# Minibinder design against a PqqD family protein from Actinomycetes

Target sequence: MPVKPTAGVTAALLDDGRLELVSSTTGTRFRCDTVGAAMWIALRQHGGDVETAARTLAGAWESDPVNIRADLDVWVDELCDAGLVGATP

Starting binder: MKFKSQREMVDYFKDNISPEAKKELMEEIRKKLPNLREAKAYFFIVMALIQGDPAAIETYKDQ

Folding the sequences together gives this model.
């Protein structure tokens, strides 16, 4: 299931490389480090396909894709808990 | 060379992404983000912006 932003979520890259996600619906603000920012962008690049995003990041970082996928899964869970993303059936 | 903003950095490298330019870009990023994991992540983001990736540009526009 692709992971996509919930309605009203906007993202802004900060000058220090962090990302801020803001929900206009709930007023939630979620700020993450540059790793989270890259994960967000990789997800958006691939329509929320977590597997493809993980492979893209692993290639770019020359890292084990299994480890990157695990990190990405944790990251997605955090965004879901904050109400910032959802899986669309 | 010292960049004062993300936009200045992206604009400087837009027309030159040679291996030498990539090394220079990474060196500049590490001055801002000494943590290698964060620097690699930021490098990914800046390269996407330089290459005109729509997902990256969506987060960056209107600065």
């Amino acid at each position: 299931m692709p992971v996509k932003p919930t309605a009203g979520v906007t993202a802004a890259l900060l000058d220090d490389g962090r990302l801020e996600l803001v929900s206009s619906t709930t007023g939630t603000r979620f700020r993450c480090d540059t790793v989270g920012a890259a994960m967000w962008i990789a997800l958006r690049q691939h329509g929320g396909d977590v597997e493809t995003a993980a492979r893209t990041l692993a290639g770019a970082w020359e890292s084990d894709p299994v480890n990157i996928r695990a990190d990405l899964d944790v990251w997605v869970d955090e965004l879901c808990d904050a109400g910032l993303v959802g899986a669309t059936p | 060379m010292k960049f004062k903003s993300q936009r200045e950095m992206v604009d400087y490298f837009k027309d030159n992404i040679s291996p030498e330019a990539k090394k220079e870009l990474m060196e500049e990023i590490r001055k801002k983000l000494p943590n290698l994991r964060e620097a690699k992540a930021y490098f990914f983001i800046v390269m996407a912006l330089i290459q005109g990736d729509p997902a990256a540009i969506e987060t960056y526009k209107d600065q």

All structures and binding effects described here are computed predictions, not experimental results.

## Step 1: A41L

Binder A41, in helix 3, sits against target T34, V35 and W61. With leucine there, predicted binding is greatly reduced, and the change is dropped. L41 reaches target A38 but leaves T34, and binder R37 loses target V35. The space is probably too tight for a large side chain.

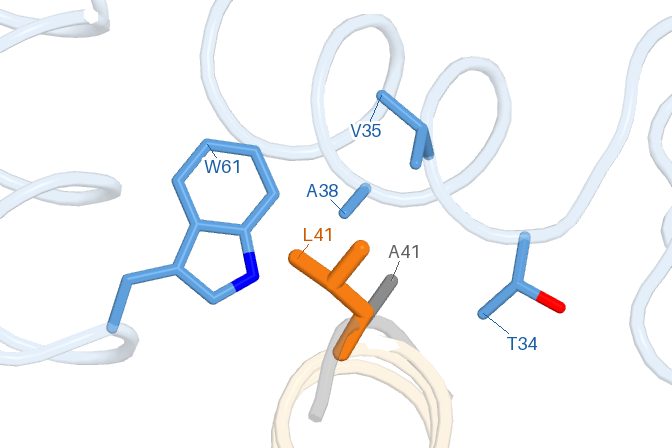
A41L beside target T34, V35, A38 and W61, with the old side chain in gray, the new one in orange and target residues in blue. The close-ups each come from a single predicted structure, whose polar contacts are dashed; the discussion ignores those that don't recur across predictions.

## Step 2: A55I

Binder A55, in helix 4, touches target R44 and Q45. Isoleucine leaves predicted binding essentially unchanged, so alanine stays. I55 adds contact with target I41 while binder A56 loses it, which may make this an even trade.

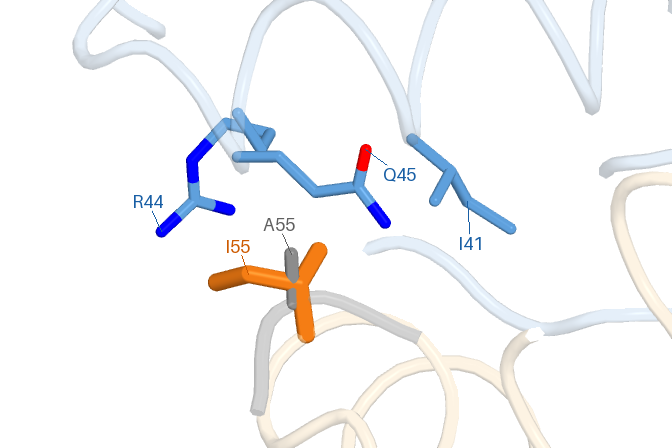
A55I with target I41, R44 and Q45.

## Step 3: R37Q + Y60F

Binder R37, in helix 3, rests on target V35, and Y60, in helix 4, grazes target L13. Predicted binding is about the same, and neither change is kept. Q37 only brushes target V35 and W61, while F60 settles against L13. The effects may be small or may cancel.

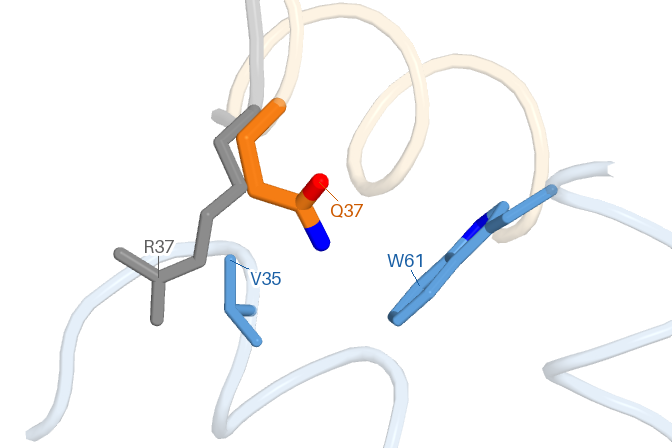
R37Q near target V35 and W61.

## Step 4: K40I + F44I

In helix 3, binder K40 lies against target W61 and hydrogen-bonds to it through the binder backbone. F44 contacts target A38, A42, T56, L57 and A60. The pair reduces predicted binding and is discarded. I40 still touches W61 but loses the bond, and I44 retains only A38 and A60. Isoleucine plausibly cannot cover the ring's broad, largely nonpolar patch, though either change could contribute.

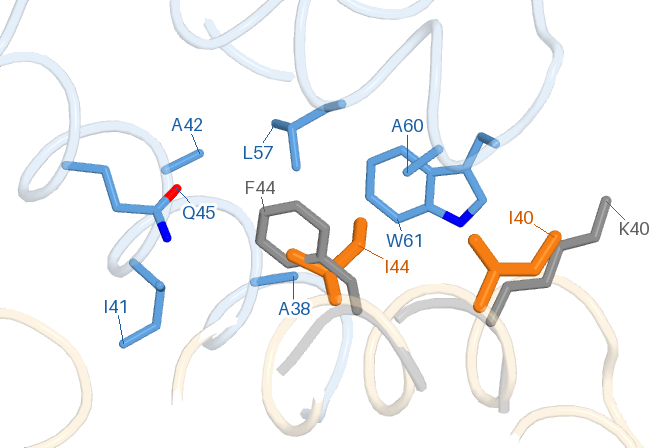
K40I and F44I with target A38, A42, L57, A60 and W61.

## Step 5: K40F

Binder K40 now changes alone at its contact with target W61. Predicted binding hardly moves, and lysine remains. F40 preserves both the packing and the backbone hydrogen bond, suggesting that the positive charge is dispensable.

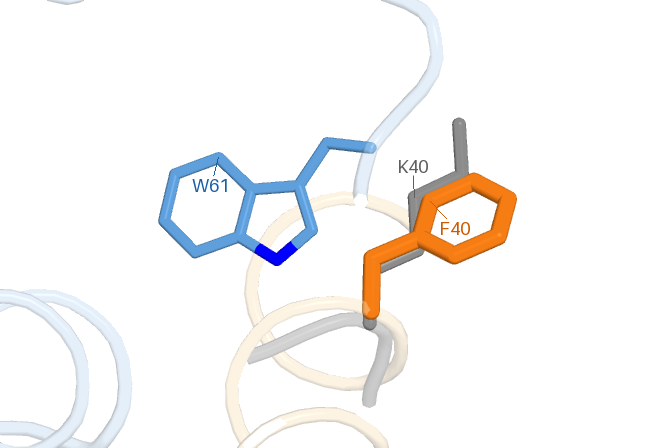
K40F beside target W61.

## Step 6: Q6Y

Binder Q6, in helix 1, touches L13 on a target strand. Tyrosine improves predicted binding, and this design becomes the parent sequence. Y6 covers target L13 and G17 and hydrogen-bonds to the G17 backbone, which glycine leaves accessible. These gains seem to outweigh losses elsewhere, including the backbone bond between binder T59 and target L13.

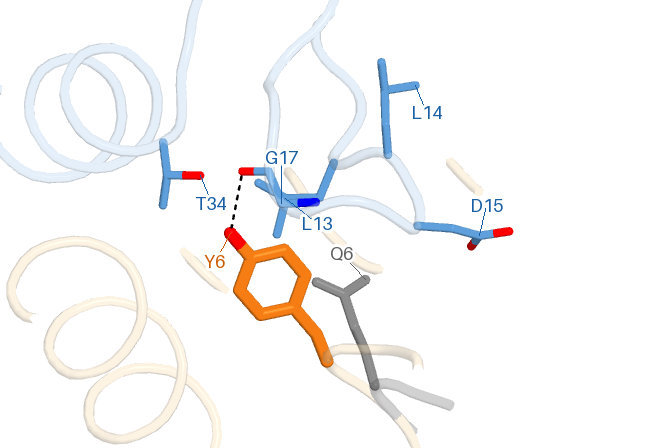
Q6Y with target L13, D15 and G17.

## Step 7: Y6F + F44Y

Binder Y6 bonds to the backbone of target G17, while F44 contacts target A38, T56, L57 and A60. Predicted binding is reduced, so the parent sequence stands. F6 keeps its packing but has no hydroxyl for the bond. Y44 gains a hydrogen bond to target Q45 and loses A38. Either the missing bond or the altered ring placement could be responsible.

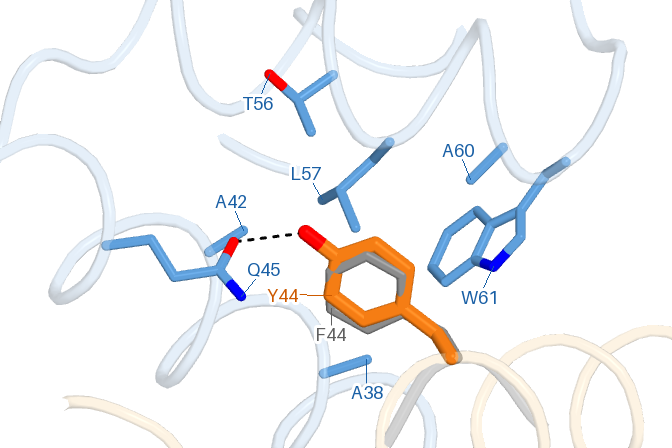
F44Y among target A38, Q45, T56, L57 and A60.

## Step 8: E38L + I45V

In helix 3, binder E38 lies near the like charge of target D33, and I45 nestles among target L13, A37, A38 and I41. Together the changes reduce predicted binding and are set aside. L38 touches D33 without the repulsion, and V45 keeps the same partners. Leucine offers aspartate no polar partner, and valine may fill the hydrophobic site less well.

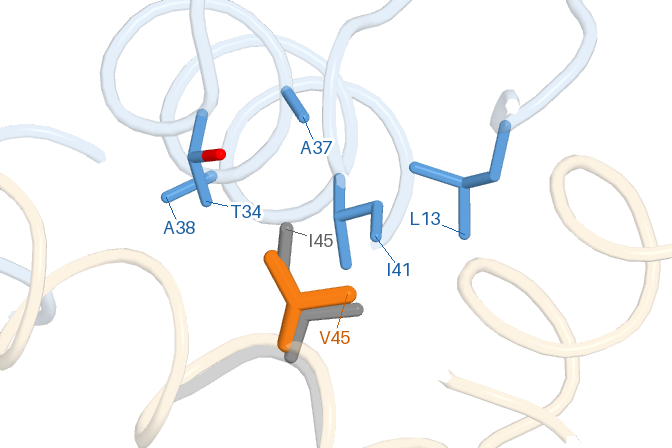
I45V with target L13, A37, A38 and I41.

## Step 9: E38I + A55D

Binder E38 sits close to target D33, and A55 meets target R44 and Q45. Predicted binding is again reduced, and neither change carries forward. I38 lies against D33, while D55 keeps alanine's partners without forming a salt bridge to R44. Both changes may leave a carboxylate partly covered and uncompensated.

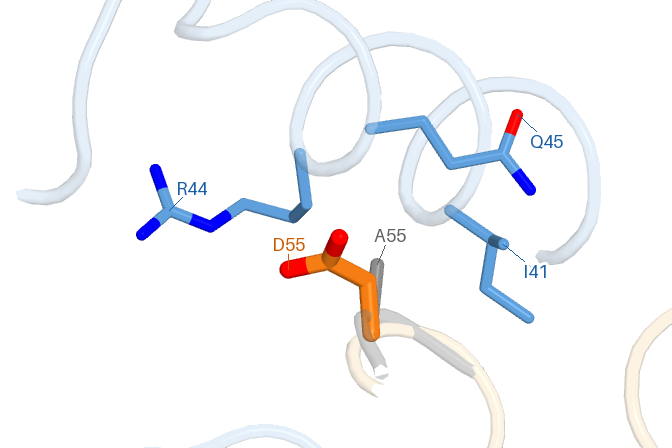
A55D near target I41, R44 and Q45.

## Step 10: Y6Q + L49I

Binder Y6 engages target L13 and G17, whereas L49, in helix 3, has no steady target contact. Predicted binding is improved, making this the new parent sequence. The restored Q6 touches target L13 and D15, with its backbone bonded to D15, and I49 only skims L13. Backbone bonds return from binder E38 to target T34 and from binder T59 to target L13.

This design differs from the start only by L49I, so that change accounts for the net predicted gain. With so little direct contact, it may act by adjusting how the binder's helices sit.

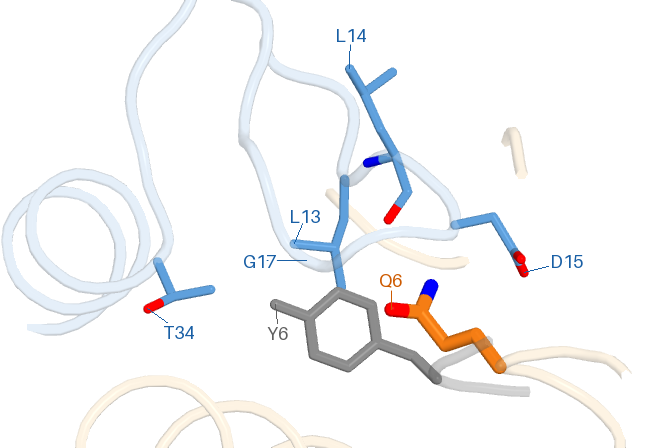
Y6Q beside target L13, L14, D15 and G17.

## Step 11: N16D

Binder N16 lies in a loop with no steady target contact. Aspartate reduces predicted binding and is not retained. It makes no steady contact either, though binder E38 loses its backbone bond to target T34. Local contacts do not explain the result.

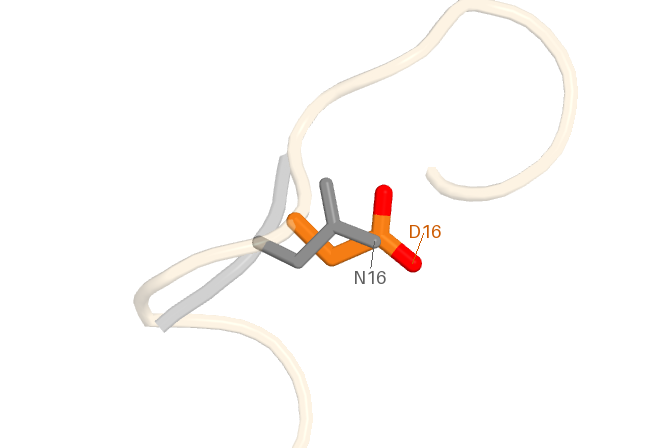
N16D, with no target residue close enough to be drawn.

## Step 12: E38Q + D62N

Binder E38 is still close to target D33, and D62, in helix 4, has no steady target contact. The pair improves predicted binding, and both changes enter the parent sequence. Q38 hydrogen-bonds to D33 and keeps the backbone bond to target T34. N62 bonds to the backbone of target A11 and touches A12. Unlike a carboxylate, an amide can donate hydrogen bonds, which probably suits both sites, although their shares of the gain are unresolved.

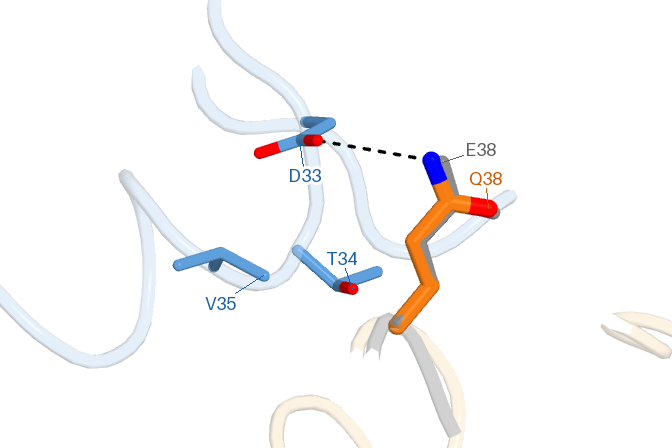
E38Q with target D33, T34 and V35.

## Step 13: I45M + D53Q

Binder I45 occupies the site lined by target L13, A37, A38 and I41, and loop residue D53 hydrogen-bonds to target Q45. Predicted binding is sharply reduced, and both changes are dropped. M45 extends to target G17 and T34, Q53 loses the bond to Q45, and binder Q38 loses its bond to target D33. Methionine may crowd the site, but the lost bonds could matter too.

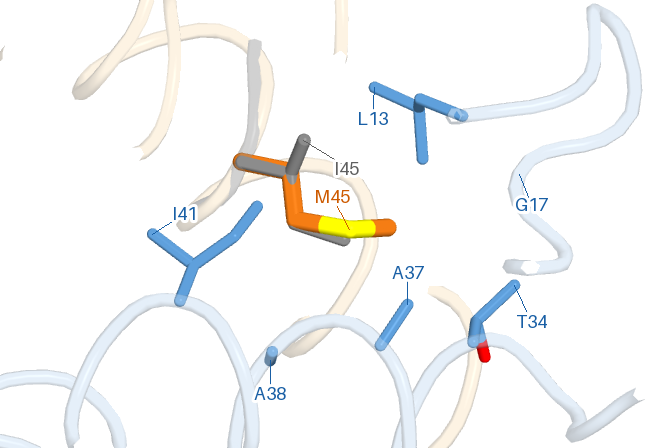
I45M among target L13, G17, T34, A37, A38 and I41.

## Step 14: R37Q

In the current parent sequence, binder R37 touches target V35 and forms a salt bridge with D71. Predicted binding is practically unchanged with glutamine, and arginine stays. Q37 loses the bridge and only grazes target V35 and W61. The bridge appears to add little, perhaps because water competes for the charges.

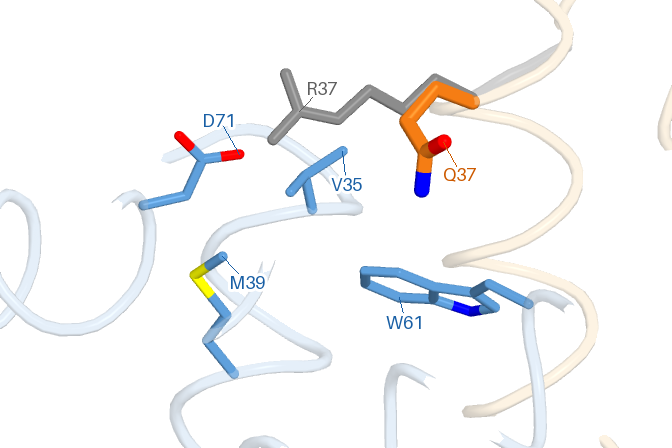
R37Q near target V35, W61 and D71.

## Step 15: R37L + A41E

Binder R37 pairs with target D71, and A41 fits against target T34, V35 and W61. The result is a large reduction in predicted binding, so the parent sequence is retained. L37 has no steady contact. E41 hydrogen-bonds to target T34 and the V35 backbone, but binder Q38 loses its bonds to target D33 and T34. Given steps 1 and 14, a larger, charged residue at binder position 41 is the likelier cause.

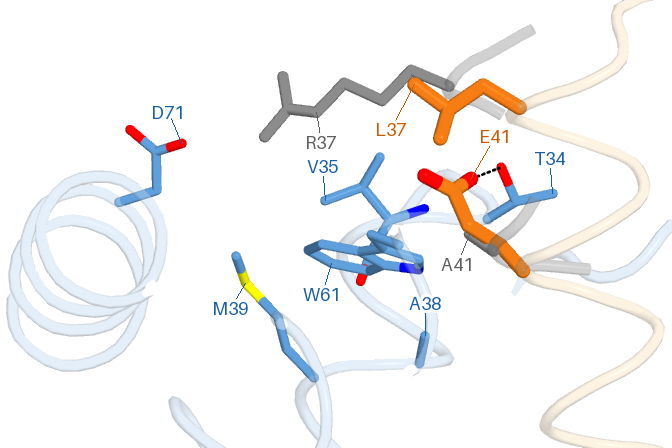
R37L and A41E with target T34, V35, W61 and D71.

## Step 16: K40Y + A41G

Binder K40 lies along target W61, now with a side-chain bond to its backbone as well, and A41 contacts target T34, V35 and W61. Predicted binding is reduced, and the pair is left behind. Y40 keeps the packing and its own backbone bond but loses the side-chain bond. G41 makes only faint contacts. Since F40 was tolerated earlier, glycine is the stronger suspect: it may leave a gap and loosen the helix.

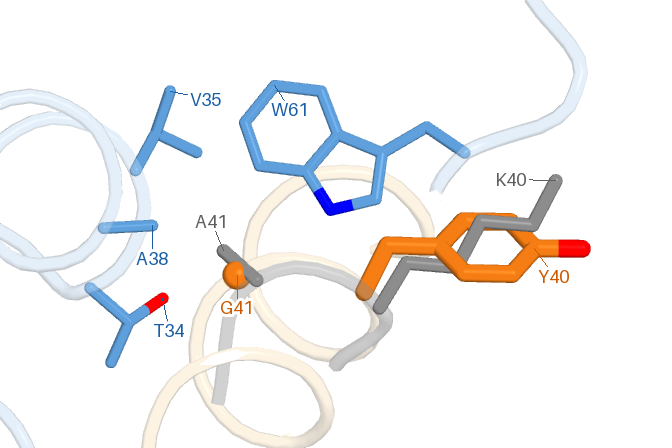
K40Y and A41G beside target T34, V35, A38 and W61.

## Step 17: Q38D + E58D

Binder Q38 hydrogen-bonds to target D33 and T34, while E58, in helix 4, brushes target A11. These changes reduce predicted binding and are not adopted. D58 brushes A11 as before, but D38 loses its bonds and brings negative charge back beside D33. That repulsion is a likely cause, though binder Q6 also loses contacts with target L13, L14 and D15.

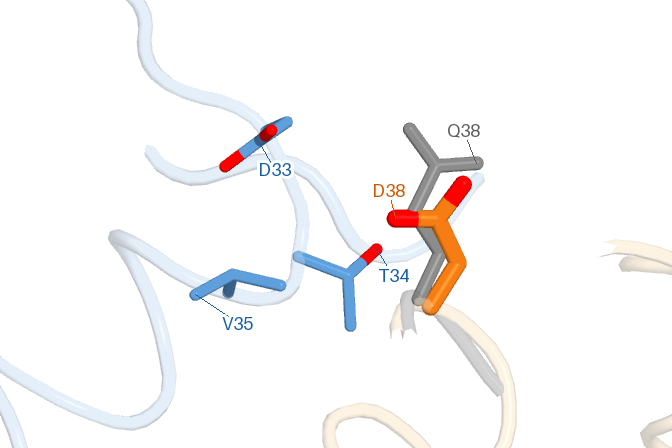
Q38D with target D33, T34 and V35.

## Step 18: R37F + Y60I

Binder R37 meets target V35 and D71, and Y60 lightly touches target L13. Predicted binding is reduced, leaving the parent sequence in place. F37 loses the salt bridge and only skims target V35 and S63, while I60 rests against L13. Binder Q6 loses its bond to the target L14 backbone. Losing the bridge was tolerated in step 14, so the contacts give no clear explanation.

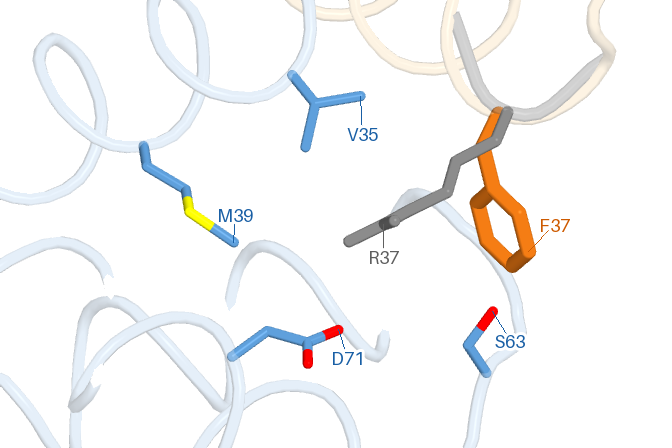
R37F near target V35, S63 and D71.

## Step 19: Q38R + I45M

Binder Q38 bonds to target D33 and T34, and I45 sits among target L13, A37, A38 and I41. Predicted binding is greatly reduced, and neither change is kept. R38 forms a salt bridge with D33 and preserves the backbone bond, while M45 again spreads to target G17 and T34. Methionine is common to this step and step 13, which points to a poor fit, although it is never tested alone.

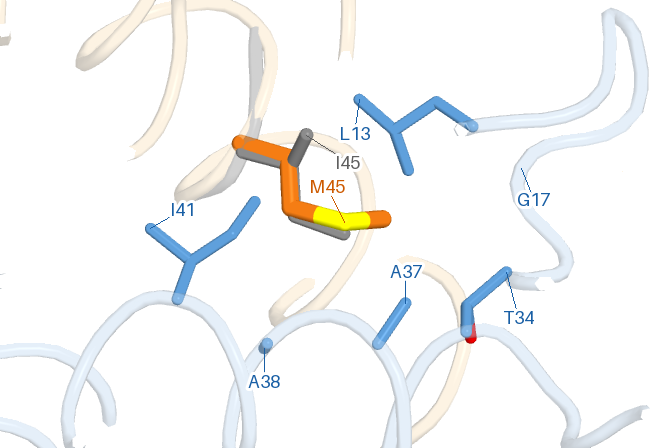
I45M with target L13, G17, T34, A37, A38 and I41.

## Final design

The best design is the parent sequence from step 12, carrying E38Q + L49I + D62N. Its predicted binding is greatly improved over the start, and its interface is modelled with confidence.

Final binder: MKFKSQREMVDYFKDNISPEAKKELMEEIRKKLPNLRQAKAYFFIVMAIIQGDPAAIETYKNQ

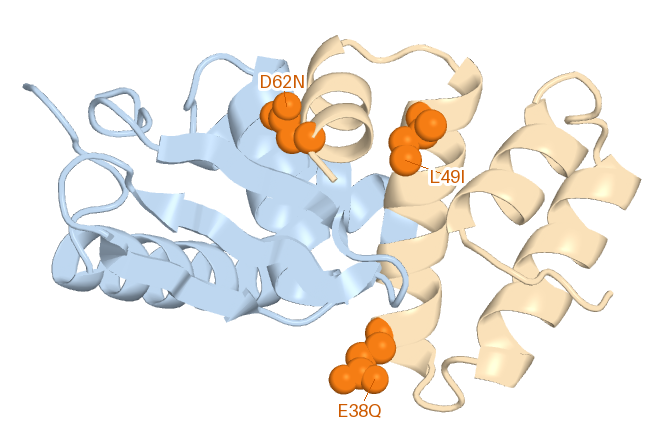
The final complex, with the target in pale blue, the binder in pale orange and side chains that differ from the start as orange spheres.

## What this target wants from a binder

The predictions favor a closely fitted nonpolar core on binder helix 3: alanine at 41 against target T34, V35 and W61, phenylalanine at 44 over target A38, T56, L57 and A60, and isoleucine at 45 between target L13, A37, A38 and I41. Isoleucine is also favored at 49, probably for an indirect reason.

Around this core, they favor hydrogen-bonding partners. Binder Q38 beside target D33 and N62 at the target A11 backbone help as a pair. Binder Q6 and T59 hold the target's L13–D15 stretch, and D53 meets target Q45. Tyrosine at 6 also helps in the starting background. There is some latitude elsewhere, with glutamine tolerated at binder position 37, phenylalanine at 40 and isoleucine at 55.

The predictions argue against extra bulk at binder position 41 and aspartate at 16. On the weaker evidence of paired changes, they also disfavor glycine at 41, isoleucine or tyrosine at 44, methionine or valine at 45, and acidic or aliphatic side chains facing target D33. Additional contacts or a new salt bridge do not by themselves mean better predicted binding.